Substitutions in a minibinder against a Bacillales CHRD domain-containing protein

The binder covered an exposed strand edge of a CHRD domain-containing protein from Bacillales, together with an adjacent hydrophobic patch and a loop bearing a phenylalanine. All structures were predicted, and changes in binding were computed from them rather than measured.

Target sequence: MSTFKATLRGSHEVPPVRTNATGNAKFHYHKERRQLKFELTVCNISRVTQADIHLGRSGENGPVVAVLFGPSKFGITVKRGVVSGVLRACDLVGPLRGKTIYDLVCQIREGNTYVNVHTVRHPDGAIRGQIRRCK

Starting binder, 88 residues: MKLLYILKSLNRSLEFENPEIPPNKEEFKEAVLDLIKNVFFKDEKNPKLLKAEVKGGHYELFFEVDSGKYKITVDYDGEKMTFSGEKL

In the starting model, the binder's second strand (R12 to E17) paired through backbone hydrogen bonds with the target segment from K79 to V86. Binder L14 and F16 faced the patch formed by target F69, I76, V78 and V83, while the binder's first helix lay along the target loop from G70 to G75. Each variant was compared with the parent sequence, meaning the best design up to that point.

1. The first variant combined L14F, E17R and D34G. L14 had rested on target F69 and V83, E17 had paired with the backbone of K79 and R80, and D34 had hydrogen-bonded to the K73 backbone. The variant was a much poorer predicted binder and could not be placed reliably on the target. Crowding at position 14, repulsion from target R80 and a helix loosened by glycine were all plausible causes.

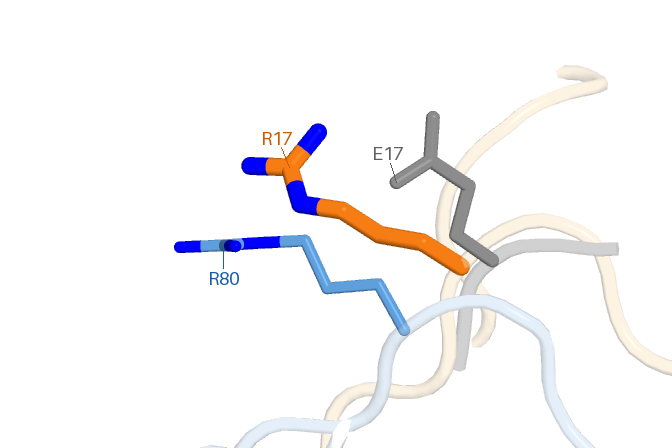
Binder E17R is shown beside target R80, with the old side chain in gray, the new one in orange and the target in blue. Throughout, dashed lines are the polar contacts of just the one model drawn; the discussion ignores those that don't recur across predictions.

2. L14V shortened the binder side chain lying against target F69 and V83. It was inferior by the score. No dependable pose emerged, but valine may have been too short, or branched too near the backbone, to fill the space as leucine had.

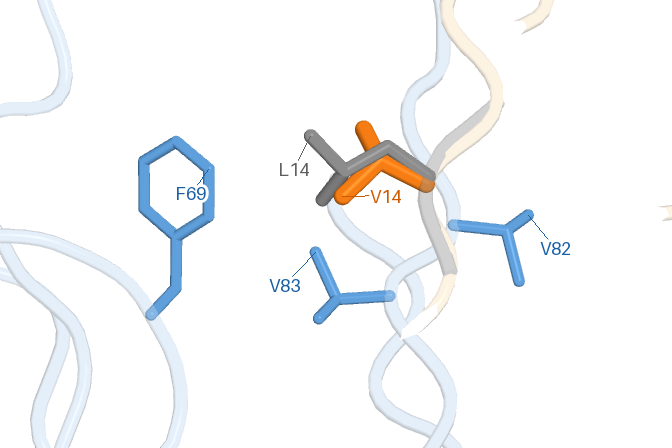
Binder L14V is shown with target F69, V82 and V83.

3. R12F was paired with V39L. R12 had contacted target F38 and hydrogen-bonded to the backbone of V67, L68 and V86, while binder V39 had touched target F69. The pair gave a poorer predicted binder with an uncertain interface. Phenylalanine lacks arginine's hydrogen-bond donors, a likely cost, although the larger residue at 39 may also have contributed.

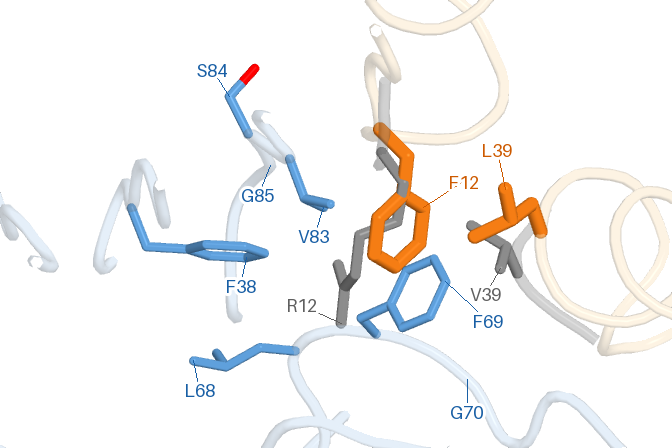
Binder R12F and V39L are shown among target residues including F38, L68 and F69.

4. This variant carried L10E, N38V and E53K. N38 had lain against target P71 and hydrogen-bonded to its backbone, whereas L10 and E53 had no consistent partners. It was a better predicted binder and became the parent sequence. V38 now met target F69 and G70, and binder E27 and D34 gained contacts with target F74, while binder F16 and V39 lost theirs with F69. A small hydrophobic side chain plausibly suited the F69 ring, but its effect was not separated from those of the other substitutions.

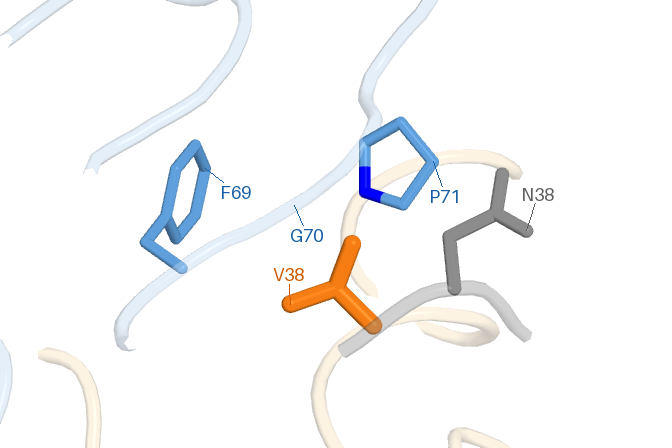
Binder N38V is shown with target F69, G70 and P71.

5. R12M, F16R and V38L were introduced together. R12 had engaged target F38 and the V86 backbone, F16 had covered I76, V78 and G81, and binder V38 had touched F69 and G70. By the score the variant was far inferior, and its placement was unresolved. Putting a charge on the hydrophobic patch was probably costly, as was removing the hydrogen-bond donors at position 12.

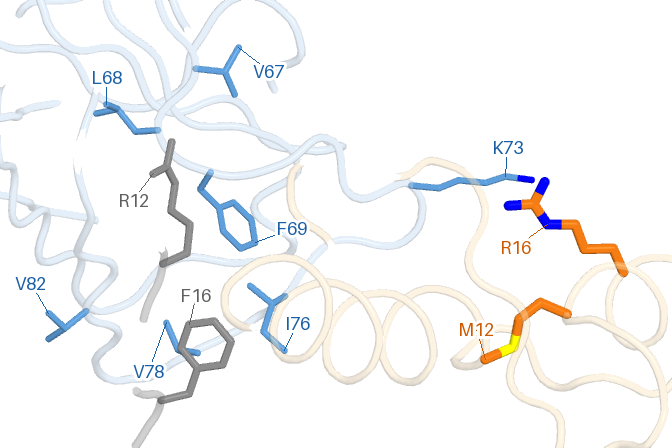
Binder R12M and F16R are laid onto the parent's pose, near target V67, L68, F69, I76 and V78.

6. S13L and E17D altered two strand residues whose backbones had paired with target S84 and R80, respectively. A much poorer predicted binder resulted, without a trustworthy pose. Backbone pairing depends on strand geometry, which aspartate, a weak strand former, may have disturbed; a contribution from leucine could not be excluded.

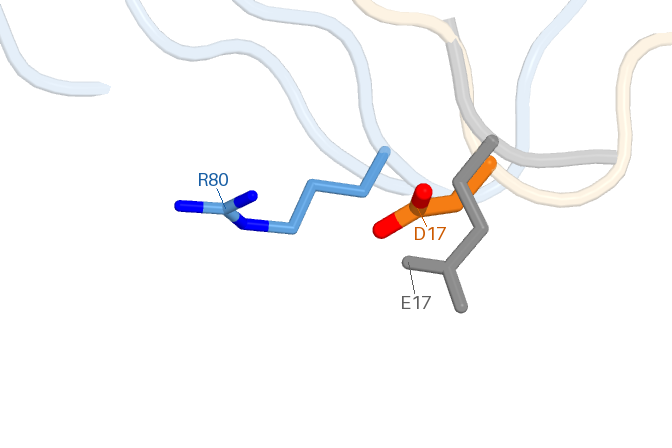
Binder E17D is shown beside target R80.

7. L14F and F16Y changed the residues over the target's hydrophobic patch, and K42D replaced a lysine that had formed a salt bridge with target D91 while lying near R88. The combination was markedly inferior by the score, and no reliable complex was obtained. The patch may have lacked room for a larger ring or an added hydroxyl, and aspartate at 42 could have repelled D91.

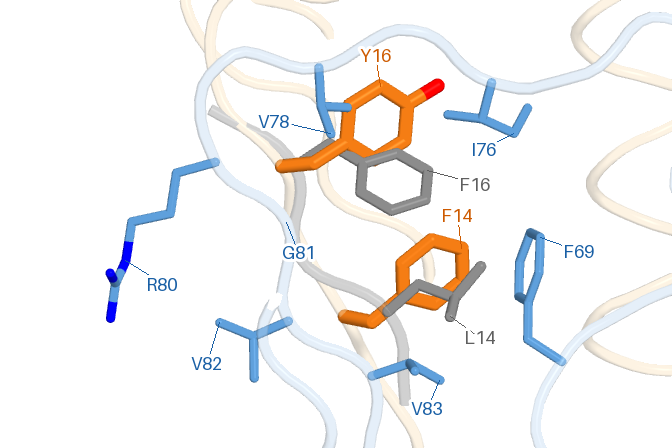
Binder F16Y and L14F are shown with target residues including F69, I76, V78 and V83.

8. E15D, D34P and L35F came next. E15 had paired with target V82, D34 had hydrogen-bonded to S72 and the backbone of K73 and F74, and L35 had rested on F69 and I76. This was a far poorer predicted binder, and its contacts could not be assigned. Proline probably distorted the helix while removing its bonds to the loop, though either accompanying substitution could have added to the loss.

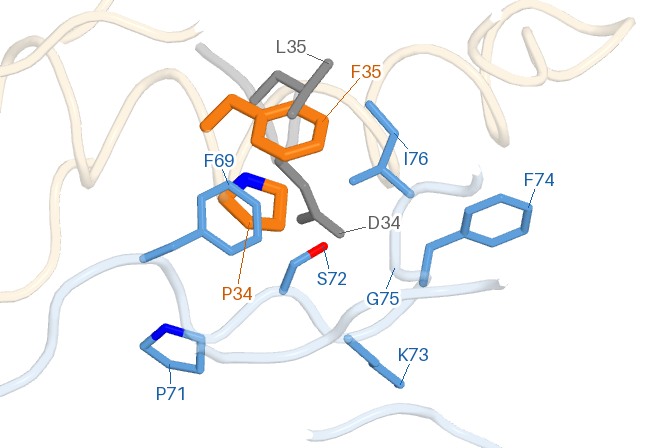
Binder D34P and L35F are shown with target F69 and P71 through I76.

9. N11L replaced a binder loop residue that had only grazed target S84, G85, V86 and R88. The score placed it far below the parent sequence, with no settled pose. Those faint contacts did not explain so large a loss; asparagine may have supported the turn leading into the pairing strand.

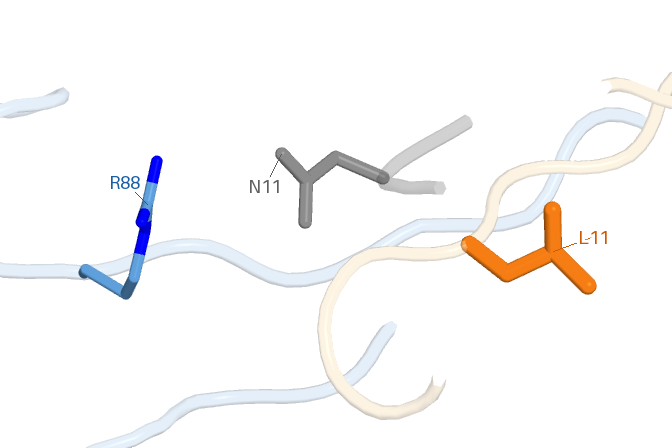
Binder N11L is shown near target R88.

10. S13Y put an aromatic ring on the residue whose backbone had paired with target S84. It made a much poorer predicted binder, for which the interface was undefined. Together with variant 6, this suggested that position 13 had little tolerance for bulk.

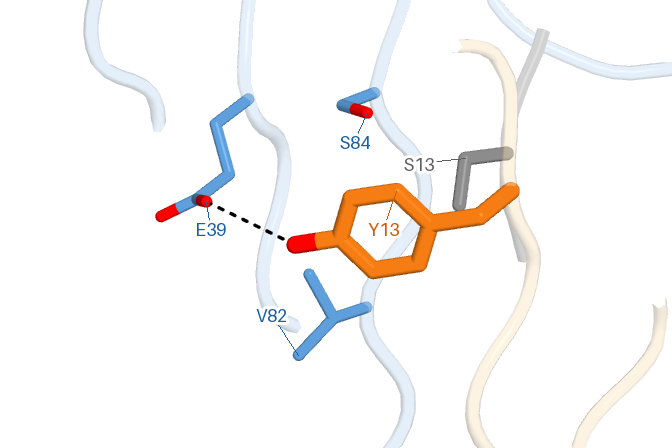
Binder S13Y is shown with target E39, V82 and S84.

11. R12N, P22K and D34E were combined. R12 had reached target F38 and V86, P22 had touched F74, and D34 had bonded to S72, K73 and F74. The variant was inferior by the score. N12 only brushed the target strand, K22 kept F74 but approached the similarly charged target R47, and E34 retained bonds to S72 and K73 but not F74. Binder E27 and A31 also left F74. A shorter reach at position 12 and a looser hold on the loop probably shared responsibility.

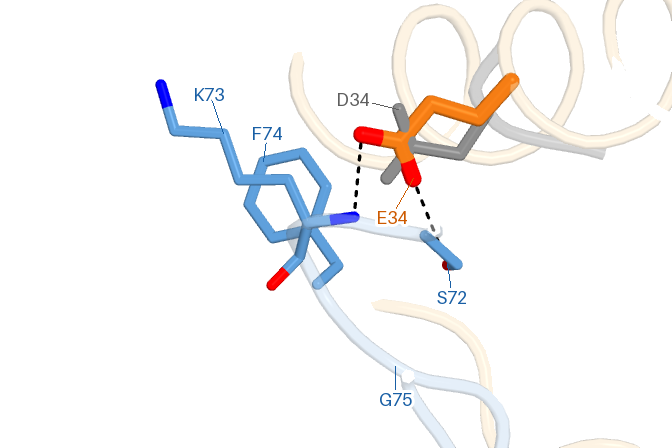
Binder D34E is shown with target S72, K73, F74 and G75.

12. E15D shortened the residue paired with target V82, and D34N neutralized the one bonded to the target loop from S72 to F74. Together they produced a far poorer predicted binder that lacked a credible pose. An amide may have accepted the loop's hydrogen bonds less well than a carboxylate, and aspartate may have weakened the strand, as was also possible in variant 8.

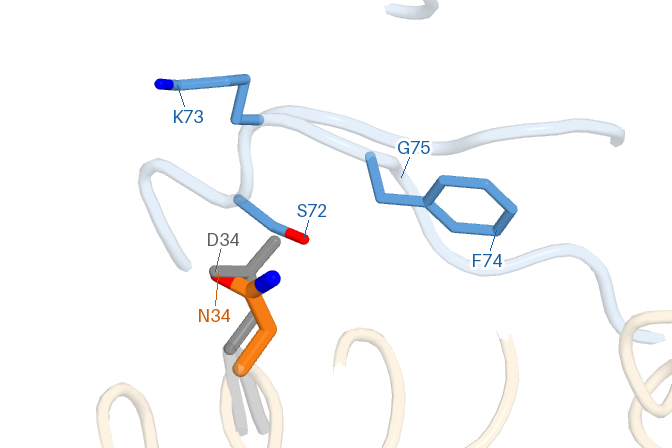
Binder D34N is shown against target residues S72 to G75.

13. I21P added a proline to a binder loop, and P47V removed one from the third strand; neither position had made lasting contact with the target. The variant was superior by the score, and both substitutions were carried forward. The new residues also stayed off the target, but binder E30 gained contact with target K73, while binder A31 and D34 lost interactions with F74. The benefit may have been indirect, through a stiffer loop or a more regular strand.

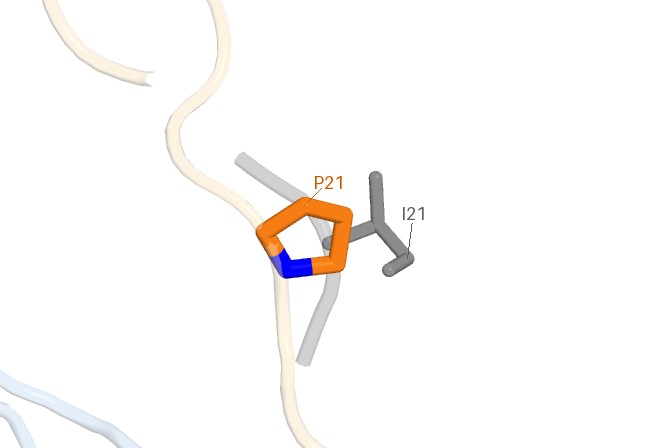
Binder I21P is shown, with no target residue close enough to draw.

14. N11K accompanied F16E. In the parent sequence, N11 had paired with the backbone of target V86, and F16 had covered F69, I76, V78 and G81. The result was a much poorer predicted binder with no assignable contacts. As in variant 5, a charge at position 16 probably suited the nonpolar patch badly, although variant 9 had shown that replacing N11 alone could be damaging.

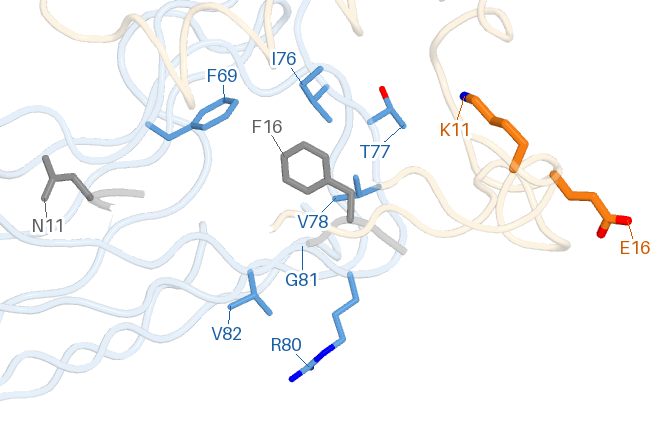
Binder F16E and N11K are laid onto the parent's pose, with target residues including F69, I76 and V78.

15. L14I changed the branching of the residue against target F69 and V83, and N18D altered one that had skimmed T77, V78 and K79. By the score this variant was inferior. I14 kept both partners and D18 contacted K79, but binder E30 lost its packing and salt bridge with target K73. Isoleucine, like valine, may have fitted less well than leucine, though its effect was not isolated.

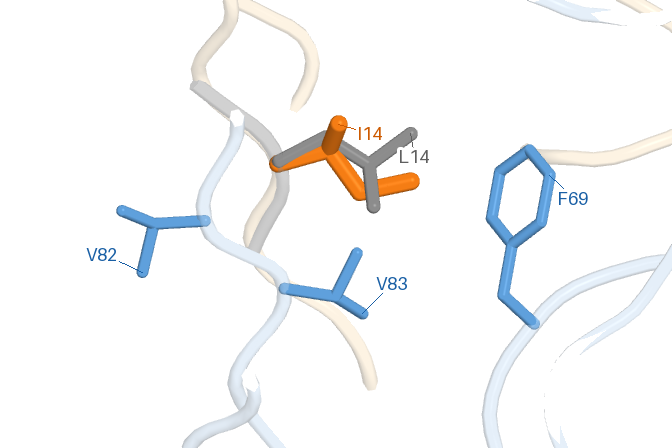
Binder L14I is shown with target F69, V82 and V83.

16. E27M and E30Q removed two negative charges from the helix, where E27 had touched target F74 and E30 had formed the salt bridge with K73. The variant was a poorer predicted binder. M27 still met F74, whereas Q30 had no persistent partner, so the lost attraction to K73 was a plausible explanation.

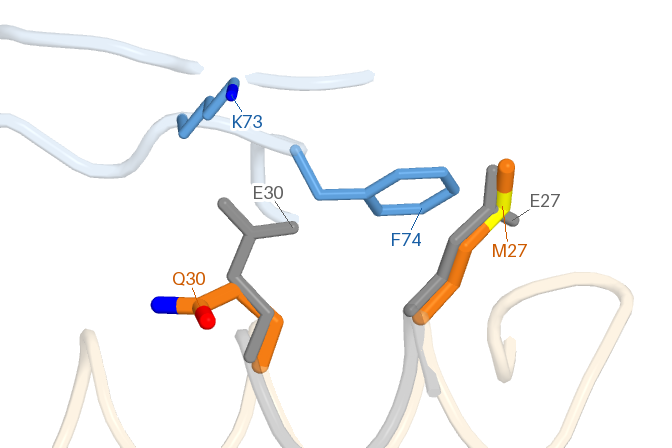
Binder E27M and E30Q are shown with target K73 and F74.

17. N11G and E27D affected the residue paired with target V86 and the one touching F74, respectively. This variant proved far inferior by the score. D27 kept its contact and some others appeared, but G11 scarcely reached the target, and binder R12 lost both target F38 and its bond to V86. A more flexible loop may have unseated that end of the strand.

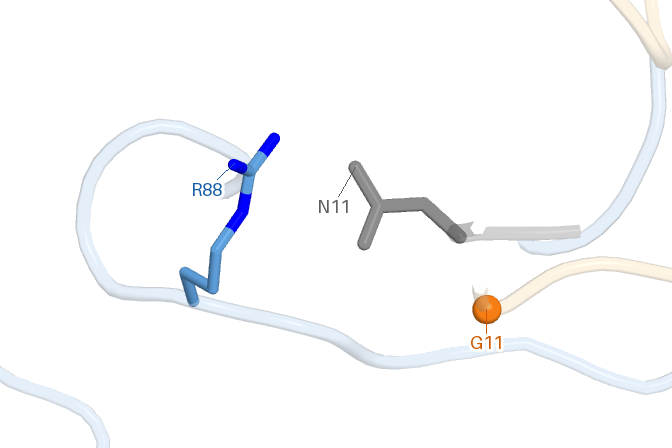
Binder N11G is shown near target R88.

18. Y76K replaced a tyrosine in the binder's fifth strand that had no regular contact with the target. It yielded a better predicted binder and was retained. K76 likewise had no steady partner. Elsewhere, binder R12 gained a bond to the target L68 backbone and binder P19 settled against T77 and V78, while binder L14, E20 and P22 lost contact with target F69, T77 and F74, respectively. These shifts did not clearly explain the gain.

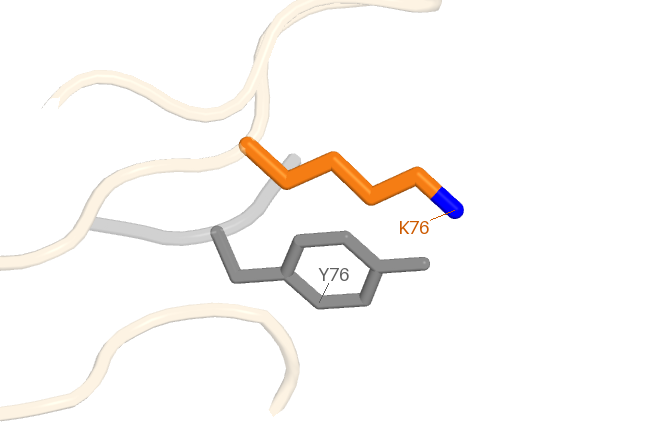
Binder Y76K is shown, with no target residue near enough to appear.

The best design overall was variant 18, which carried L10E, I21P, N38V, P47V, E53K and Y76K. It was a far better predicted binder than the starting design, and its interface was modelled with confidence.

Final sequence: MKLLYILKSENRSLEFENPEPPPNKEEFKEAVLDLIKVVFFKDEKNVKLLKAKVKGGHYELFFEVDSGKYKITVDKDGEKMTFSGEKL

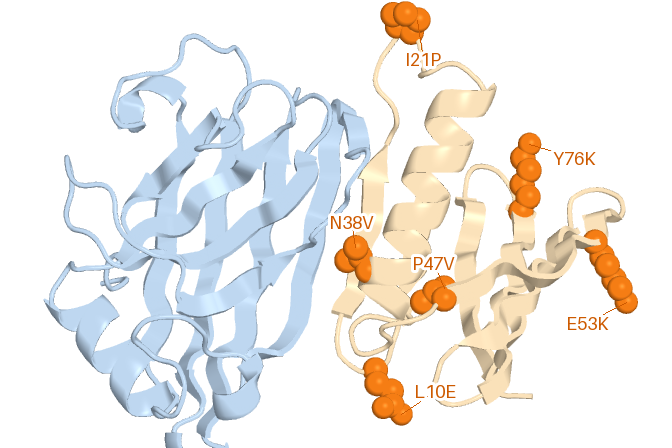
The final complex is shown with the target in pale blue, the binder in pale orange and side chains that differ from the start as orange spheres.

The predictions favored a binder whose residues 12 to 17 formed a regular strand along the target's edge. Arginine at 12 reached target F38 and the backbone of L68 and V86, leucine at 14 met V83, and phenylalanine at 16 covered I76 and V78. Asparagine at 11 and a small serine at 13 were each preferred in a single-substitution comparison, as was leucine at 14; most other preferences were inferred from combined changes.

On the helix, the predictions favored glutamates at 27 and 30 near target K73 and F74, aspartate at 34 to hydrogen-bond with that loop, and hydrophobic leucine at 35 and valine at 38 against F69. Just beyond the helix, lysine at 42 paired with target D91. Variants fared worse when they put charge on the hydrophobic patch, added bulk at 13, reshaped residue 14, introduced aspartate into the pairing strand or placed glycine or proline in the helix. The predicted gains came with the pairing strand left intact, a compact nonpolar residue at 38 and substitutions outside the contact surface.